# Side-chain swaps in a minibinder against trihydroxytoluene oxygenase

The target is a trihydroxytoluene oxygenase protein from leotiomyceta, possibly a single domain of it.

Target sequence: MTVAYIVLLQLGHYGLCVRDFVTQWKFYVNNFNLVPTDWLYIDEPDGSKRDVALFAHIDRGEDYVDHHTFFLSTNKSSHVHHCSFEVHDFDTQLLGHKWLAKRGYKSVWGVGRHILGSQIFDYWWDTSGFMIEHYADGDQINHKTPIGRGPAGDESLAVWGPEVPATFLD

Starting binder: HLYLHRAFVFIIRNDDGSIGIIVTLFRSRDGDEYILLIIGERRRDGREYLYQILFKIDGDRLRLVARIDDDGNFIFFR

Predicted complex (target, then binder):
Amino acid sequence: MTVAYIVLLQLGHYGLCVRDFVTQWKFYVNNFNLVPTDWLYIDEPDGSKRDVALFAHIDRGEDYVDHHTFFLSTNKSSHVHHCSFEVHDFDTQLLGHKWLAKRGYKSVWGVGRHILGSQIFDYWWDTSGFMIEHYADGDQINHKTPIGRGPAGDESLAVWGPEVPATFLD
Amino acid sequence: HLYLHRAFVFIIRNDDGSIGIIVTLFRSRDGDEYILLIIGERRRDGREYLYQILFKIDGDRLRLVARIDDDGNFIFFR
């Protein structure tokens, strides 16, 4: 029996993987009130650096906003990487983690704390094959926050927590 | 610039695969309203596709403004 349903959820932030990173980040930054927070680059064989990922926040001037509402990453396959939802605090997040584990849901990565944005993260596969993140305690920033730029590396993604899965940015 | 107002997620699941839709609502400085649909399709064989479609709200109609295909190519209408 085929079952179709629609679930309406309000997001905290979302992330996309795209084949044409430059065209996509320009579309978002140039047409929307999204401003870069942090860039991630890789080193090219010729010694130059190529930006391959972007965290962006909503521009509200001096008003503080979340570190990012939008994440964009270069990939061979264009797809939605994840959708994320803020939970109240770390206690709620840890109890939620245990609840999902007891019910046999498939963990992706977590619990840990990201370096960029300082969010306490927990990634899970939903039953439809989409990646869902629950997060807490992220940085708040405004237009005075300097734009960051750093290398894209597995060991630079988390302050503490389990090792990042090899396929996390696939 | 278009200014983000709200974002919502819809999930549609059937025997052929899953479709996740992110609906983002924007306003221009002049008060015009826009919808950007971000559509992620996951087929049963594991293939994934991404489509992005920008509409302008024109009264009770949606006017197609732009589309970004799976390869990232922009298609502007008008």

All structures and binding changes here are computational predictions, not experimental observations.

## Round 1: F26L + L36W

F26L + L36W, on binder strands 2 and 3, scores below the starting design, which remains the baseline. One swap removes an aromatic ring and the other adds a larger one. Neither design docks reliably, so contacts cannot explain the drop.

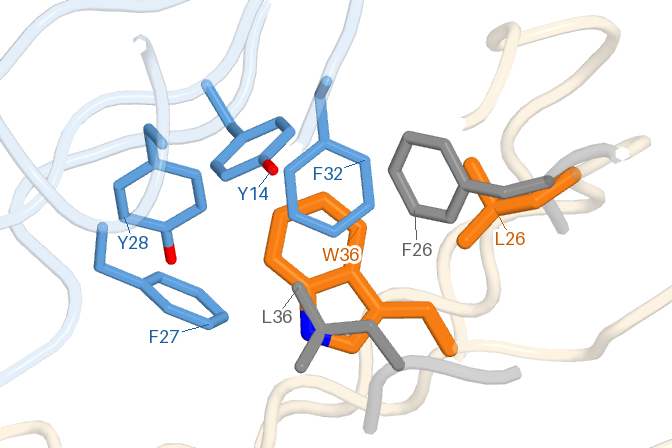
F26L + L36W near target Y14, F27, Y28 and F32, with old side chains gray, new ones orange and target residues blue. Throughout, dashed lines are the polar contacts of just the one model drawn; the text counts only contacts that most of the models share.

## Round 2: V9I + R13L

With V9I + R13L, the design is expected to be a weaker binder, and both swaps are dropped. They make binder strand 1 more hydrophobic and remove a positive charge, but the binding site stays uncertain.

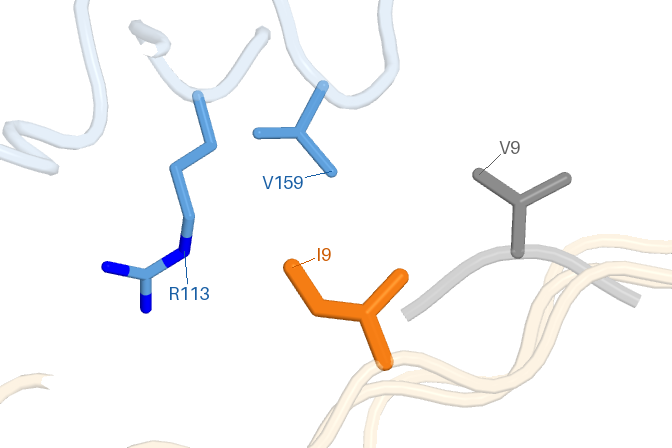
V9I near target R113 and V159, with the old binder overlaid on the new pose.

## Round 3: R13K + L36G

R13K + L36G scores below the baseline and is discarded. Lysine keeps the charge on binder strand 1, while glycine removes a side chain from strand 3. Glycine often destabilizes strands, but that explanation is only a guess without a trustworthy complex.

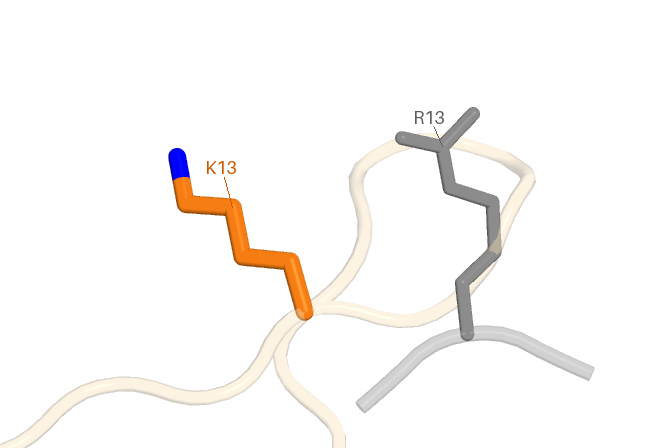
R13K, with the old binder overlaid on the new pose and no target residue near enough to draw.

## Round 4: R42T

R42T gives an expected weaker binder, so arginine stays on binder strand 3. Threonine generally suits strands, though it gives up reach and charge. The docking is too uncertain to tell whether either loss matters.

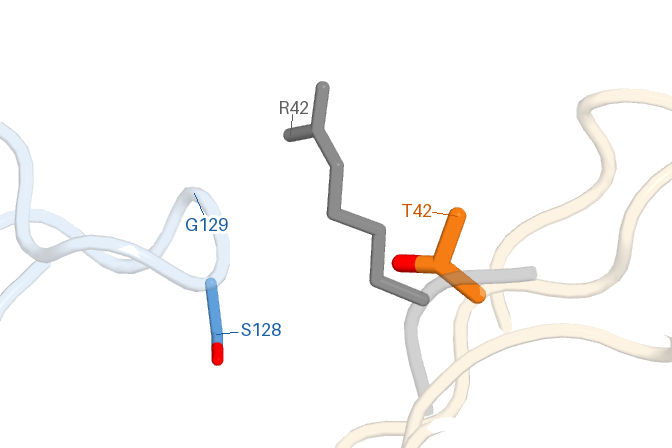
R42T beside target S128 and G129.

## Round 5: L50E

L50E, on binder strand 4, scores below the baseline and is not kept. It puts a negative charge in place of a hydrophobic side chain, but there are no dependable contacts to compare.

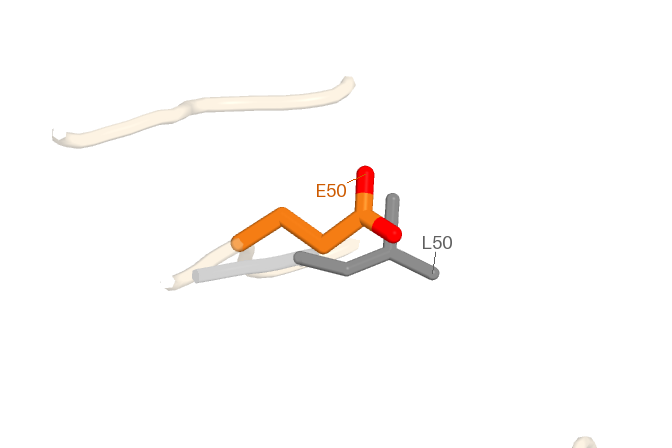
L50E, with the old binder superposed on the new pose and no target residue within drawing range.

## Round 6: F26L + L36Y

F26L + L36Y is expected to bind more weakly, leaving the baseline unchanged. Tyrosine is smaller than the tryptophan of round 1, and the placement is again unresolved. Both pairs include F26L, so the loss cannot be pinned on an aromatic at binder position 36.

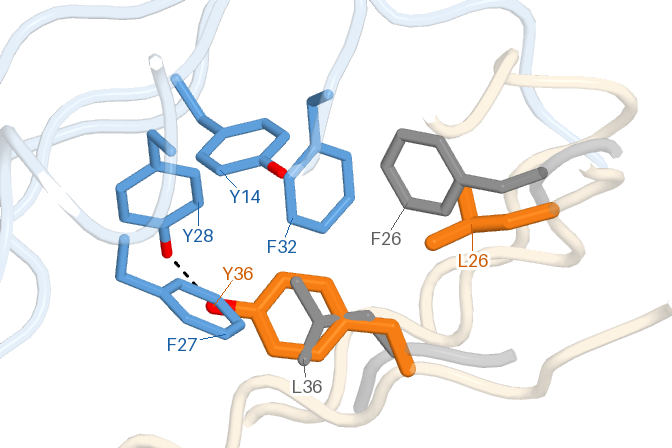
F26L + L36Y near target Y14, F27, Y28 and F32.

## Round 7: L50P

The L50P variant scores below the baseline, so leucine stays. Proline lacks a backbone NH and may distort binder strand 4. This is an inference from general chemistry, since neither design has a well-defined interface.

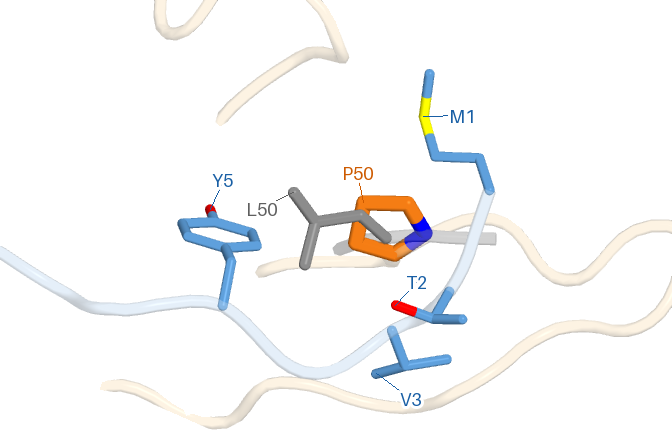
L50P near target M1, T2, V3 and Y5, with the old binder overlaid on the new pose.

## Round 8: Y3L + R13Y

Y3L + R13Y yields an expected weaker binder and is set aside. In effect, it moves a tyrosine along binder strand 1 and removes a charge. The binder still has no settled position, and the cause is unclear.

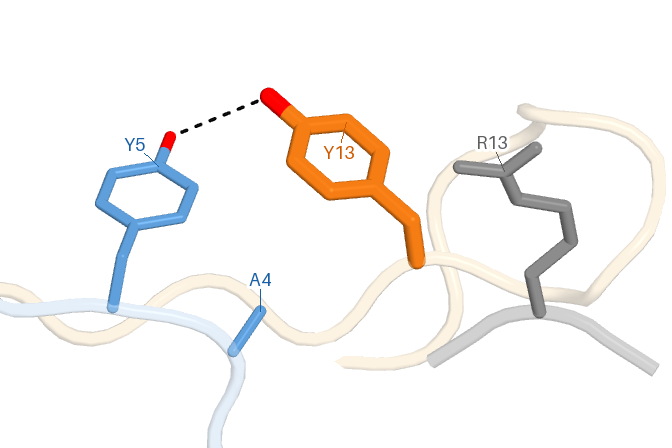
R13Y near target A4 and Y5, with the old binder superposed on the new pose.

## Round 9: A7L

A7L scores above the starting design and becomes the baseline. The alanine version has no reliable placement, whereas binder L7, on strand 1, rests against target L11 and Y14 and forms a backbone hydrogen bond with target L11.

Alanine has the same backbone groups, so the gain probably comes from the side chain. Leucine can reach the target's aliphatic and aromatic surface, which may hold the strand in register for backbone pairing.

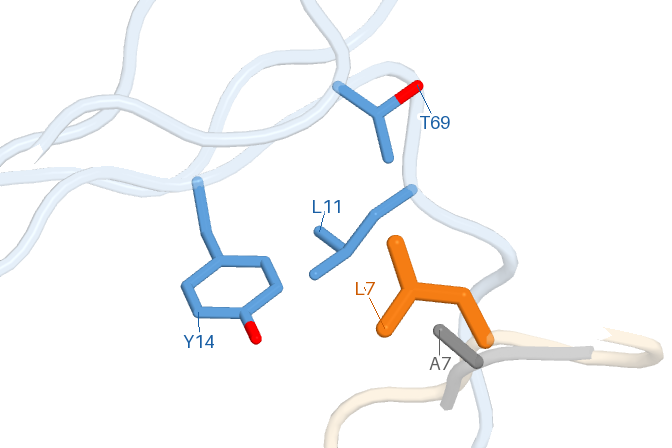
A7L among target L11, Y14 and T69.

## Round 10: H1R + E48R

The H1R + E48R design is expected to be a stronger binder, and both swaps carry forward. On binder strand 4, E48 only lies against target H79. R48 keeps that contact and adds hydrogen bonds to target H79 and the backbone of target D170, a job suited to arginine's long, donor-rich side chain.

At the binder's N terminus, H1 hydrogen-bonds to the target N30 backbone and touches target N31 and F32, while R1 finds no lasting partner. Binder F8, R13 and R42 also lose contacts with target L8, T127 and G129, respectively. E48R looks the likelier contributor, but it is not tested alone.

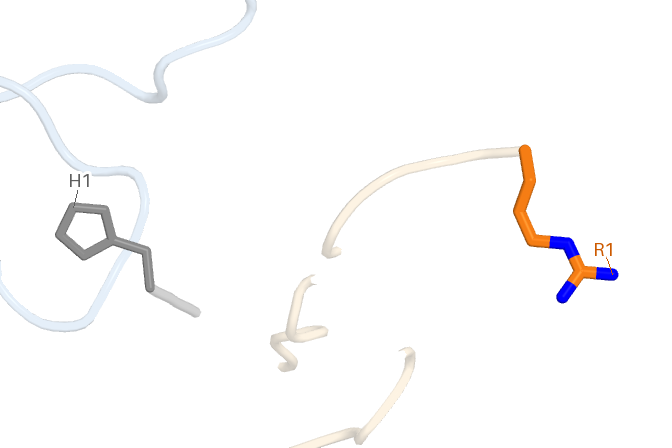
H1R, with the old binder overlaid on the new pose and no target residue close enough to show.

## Round 11: L50V + I68Y

L50V + I68Y scores below the baseline, and neither swap is kept. Binder V50 still touches target S78 and H79 and gains a backbone hydrogen bond with S78, but lacks leucine's contact with target L16. On binder strand 5, Y68 meets target Q24, whereas I68 meets target F27.

Binder L36 also loses target F27, and binder I38 loses target L16. New contacts from binder R42, F74 and F76, the last with target F27, apparently do not compensate. Poorer burial of target L16 is one plausible reason.

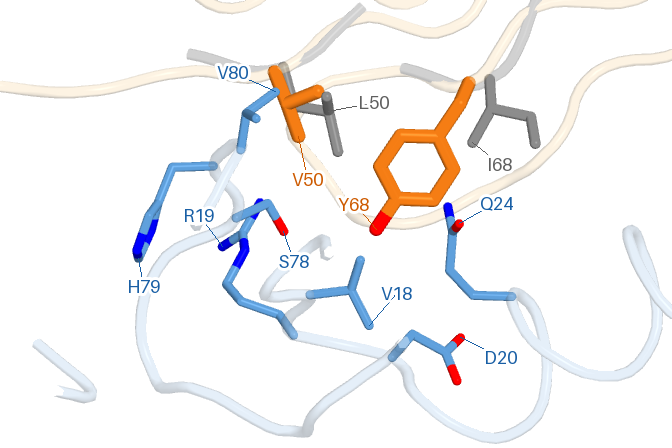
L50V + I68Y with target V18, R19, D20, Q24, S78, H79 and V80.

## Round 12: S18A + G20L

S18A + G20L, both on binder strand 2, scores far above the baseline and replaces it. Binder G20 only grazes target F130, while L20 nestles against target V80, C83 and F130. Binder A18 gives up serine's hydrogen bond to the target S128 backbone but stays against F130.

Binder strand 1 also engages more: L7 and V9 gain backbone hydrogen bonds with target L11 and L9, and binder F8 regains target L8. Leucine probably fills a hydrophobic space that glycine leaves empty, and it may stiffen its own strand too. The large gain still belongs to the pair.

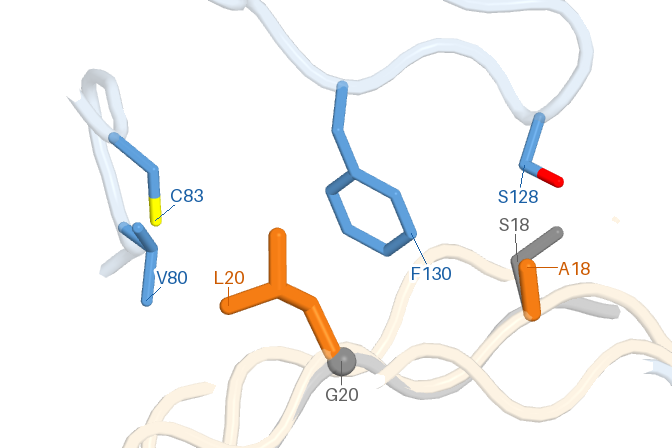
S18A + G20L beside target V80, C83, S128 and F130.

## Round 13: F74L

F74L makes an expected stronger binder and joins the baseline. On binder strand 6, F74 contacts target Q24 and F27, whereas L74 contacts T23 and F27 of the same target helix. Binder I68 picks up target Q24, and binder L50 recovers target L16, a contact lost in round 12. The smaller side chain may let its neighbors settle closer while still covering the target's F27 ring.

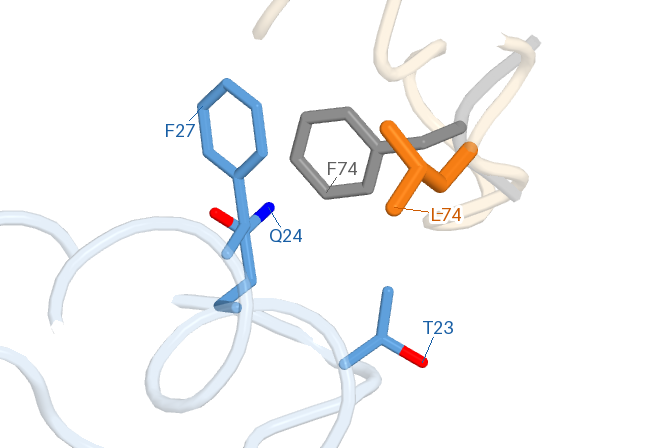
F74L against target T23, Q24 and F27.

## Round 14: R1Y + L2V

R1Y + L2V scores about level with the baseline, which stands. In that baseline, binder R1 now contacts target N30, and binder L2 makes backbone hydrogen bonds with target N31 and N33 while touching target F32.

After the swaps, both positions turn to target Y64, Y1 by backbone pairing and V2 by packing. Binder Y3 and L4 lose target N33, and Y3 takes over target I58 from L4. Binder L7 and F26 add contacts with target H13 and Y28. The N terminus seems to trade one arrangement for another of similar worth.

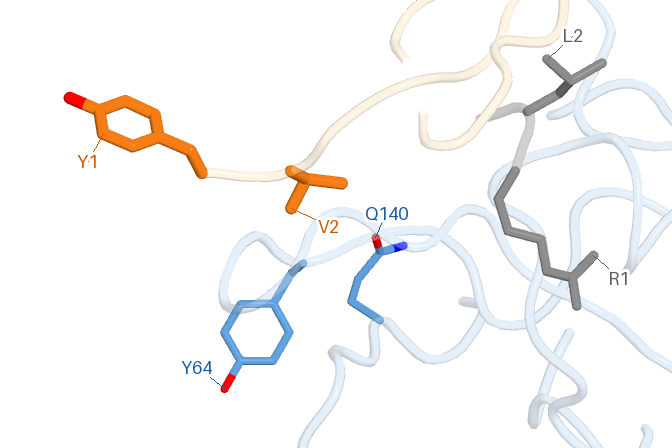
R1Y + L2V near target Y64 and Q140, with the old binder overlaid on the new pose.

## Round 15: L7M + F76Y

With L7M + F76Y, the design scores above the baseline and takes its place. Binder M7 keeps the backbone bond to target L11 and the packing against L11 and Y14, and its longer, flexible chain also reaches target T69.

On binder strand 6, F76 lies against target F27, while Y76 instead hydrogen-bonds to target N31, as its added hydroxyl allows. Binder L36 gains target F32, though binder F8 and V9 lose target Q10 and L11. Either swap, or both, could account for the gain.

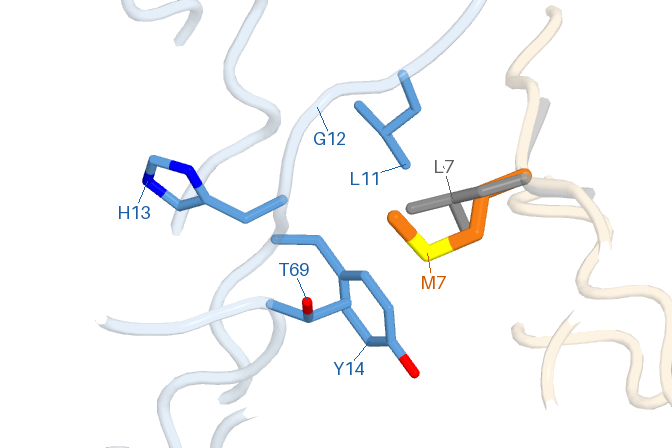
L7M with target L11, G12, H13, Y14 and T69.

## Round 16: M7L + F26Y

M7L + F26Y is expected to bind about as well as the baseline and is not adopted. Returning to leucine loses target T69 but preserves the other contacts of binder position 7. On strand 2, binder Y26 sits against target F32 just as phenylalanine does. Binder V9 regains target L11, while binder T24 loses target Y14.

This hints that the T69 contact is dispensable and that F76Y matters in round 15, although F26Y could be masking a loss.

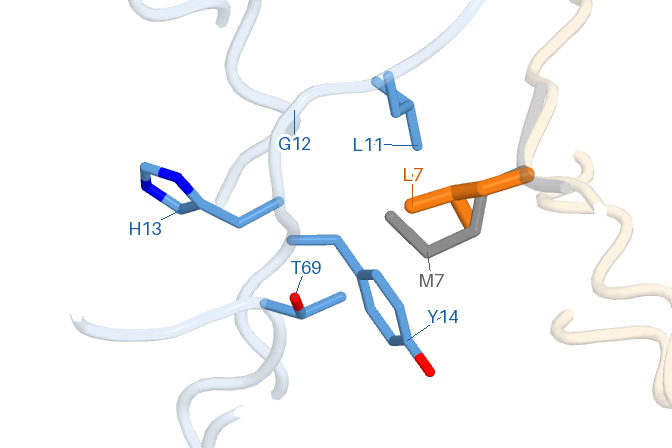
M7L with target L11, G12, H13, Y14 and T69.

## Round 17: I38V

I38V scores roughly the same as the baseline, so isoleucine stays on binder strand 3. Both beta-branched side chains reach target Y14 and L16, suggesting that the extra methyl group adds little. Elsewhere, binder F8 and V9 gain target Q10 and L11, and binder T24 slips off target Y14.

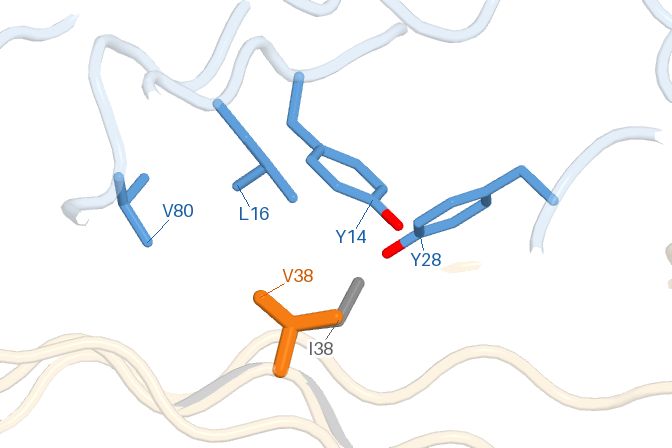
I38V among target Y14, L16, Y28 and V80.

## Round 18: F26R

The F26R variant is expected to be a weaker binder and is dropped. Binder R26 still touches target F32, but binder R1 loses target N33 and a salt bridge to target D59, both present in the current baseline. Binder M7 also loses target T69. A charged, flexible side chain probably fits this aromatic patch less well than a ring does, even though the local contact survives.

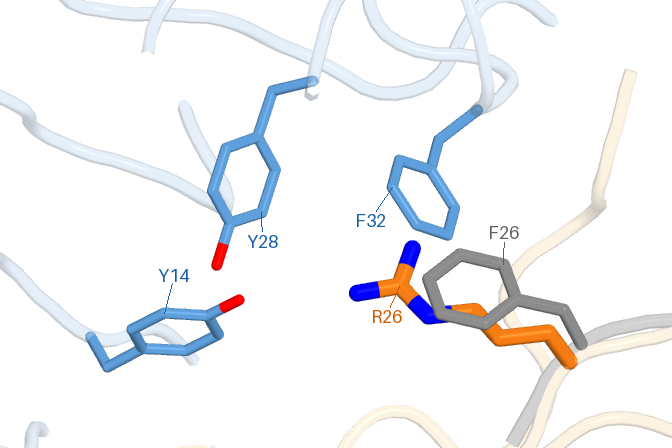
F26R near target Y14, Y28 and F32.

## The best design

The round 15 design is the best overall and scores far above the start, with a confidently predicted interface. It carries H1R + A7M + S18A + G20L + E48R + F74L + F76Y.

Final sequence: RLYLHRMFVFIIRNDDGAILIIVTLFRSRDGDEYILLIIGERRRDGRRYLYQILFKIDGDRLRLVARIDDDGNLIYFR

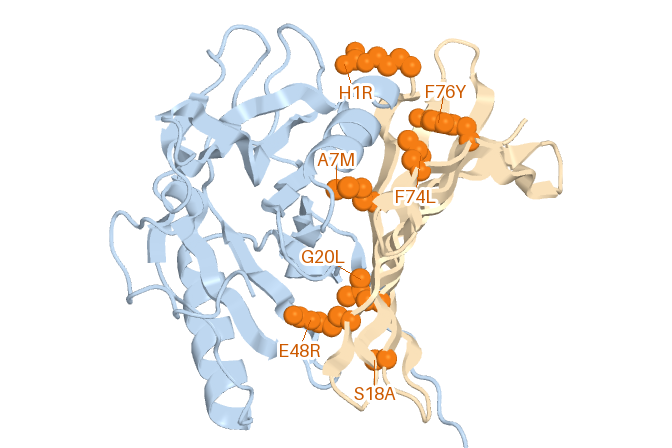
The whole final complex, with the target pale blue, the binder pale orange and side chains that differ from the start as orange spheres.

## What this target wants from a binder

The predictions favor backbone pairing supported by hydrophobic side chains. Binder positions 7, 9 and 11 to 13 pair with the target's N-terminal stretch from A4 to L11. Binder position 7 does well with leucine or methionine against target L11 and Y14. The largest gain comes from leucine at binder position 20, facing target V80, C83 and F130, together with alanine at 18.

The modelled hydrophobic surface continues through binder position 38, where isoleucine or valine covers target Y14 and L16, and binder L50, which also reaches target L16. Binder F26, L36, I68 and L74 cover the region around target F27, Y28 and F32. Leucine is preferred to phenylalanine at binder position 74, and tyrosine appears tolerable at 26.

Around that surface, the predictions favor polar groups with a partner in reach: binder R48 for target H79 and D170, and binder Y76 for target N31, though each arrives in a paired swap. Binder D70 and D71 form predicted salt bridges with target R19, but their contribution is untested.

The swaps to avoid, going by the predictions, are arginine at binder position 26 and, on the less certain starting design, glutamate or proline at 50 and threonine at 42. Replacements of binder R13 or L36, and L50V + I68Y, also score lower, but only in pairs, so no single swap can take the blame.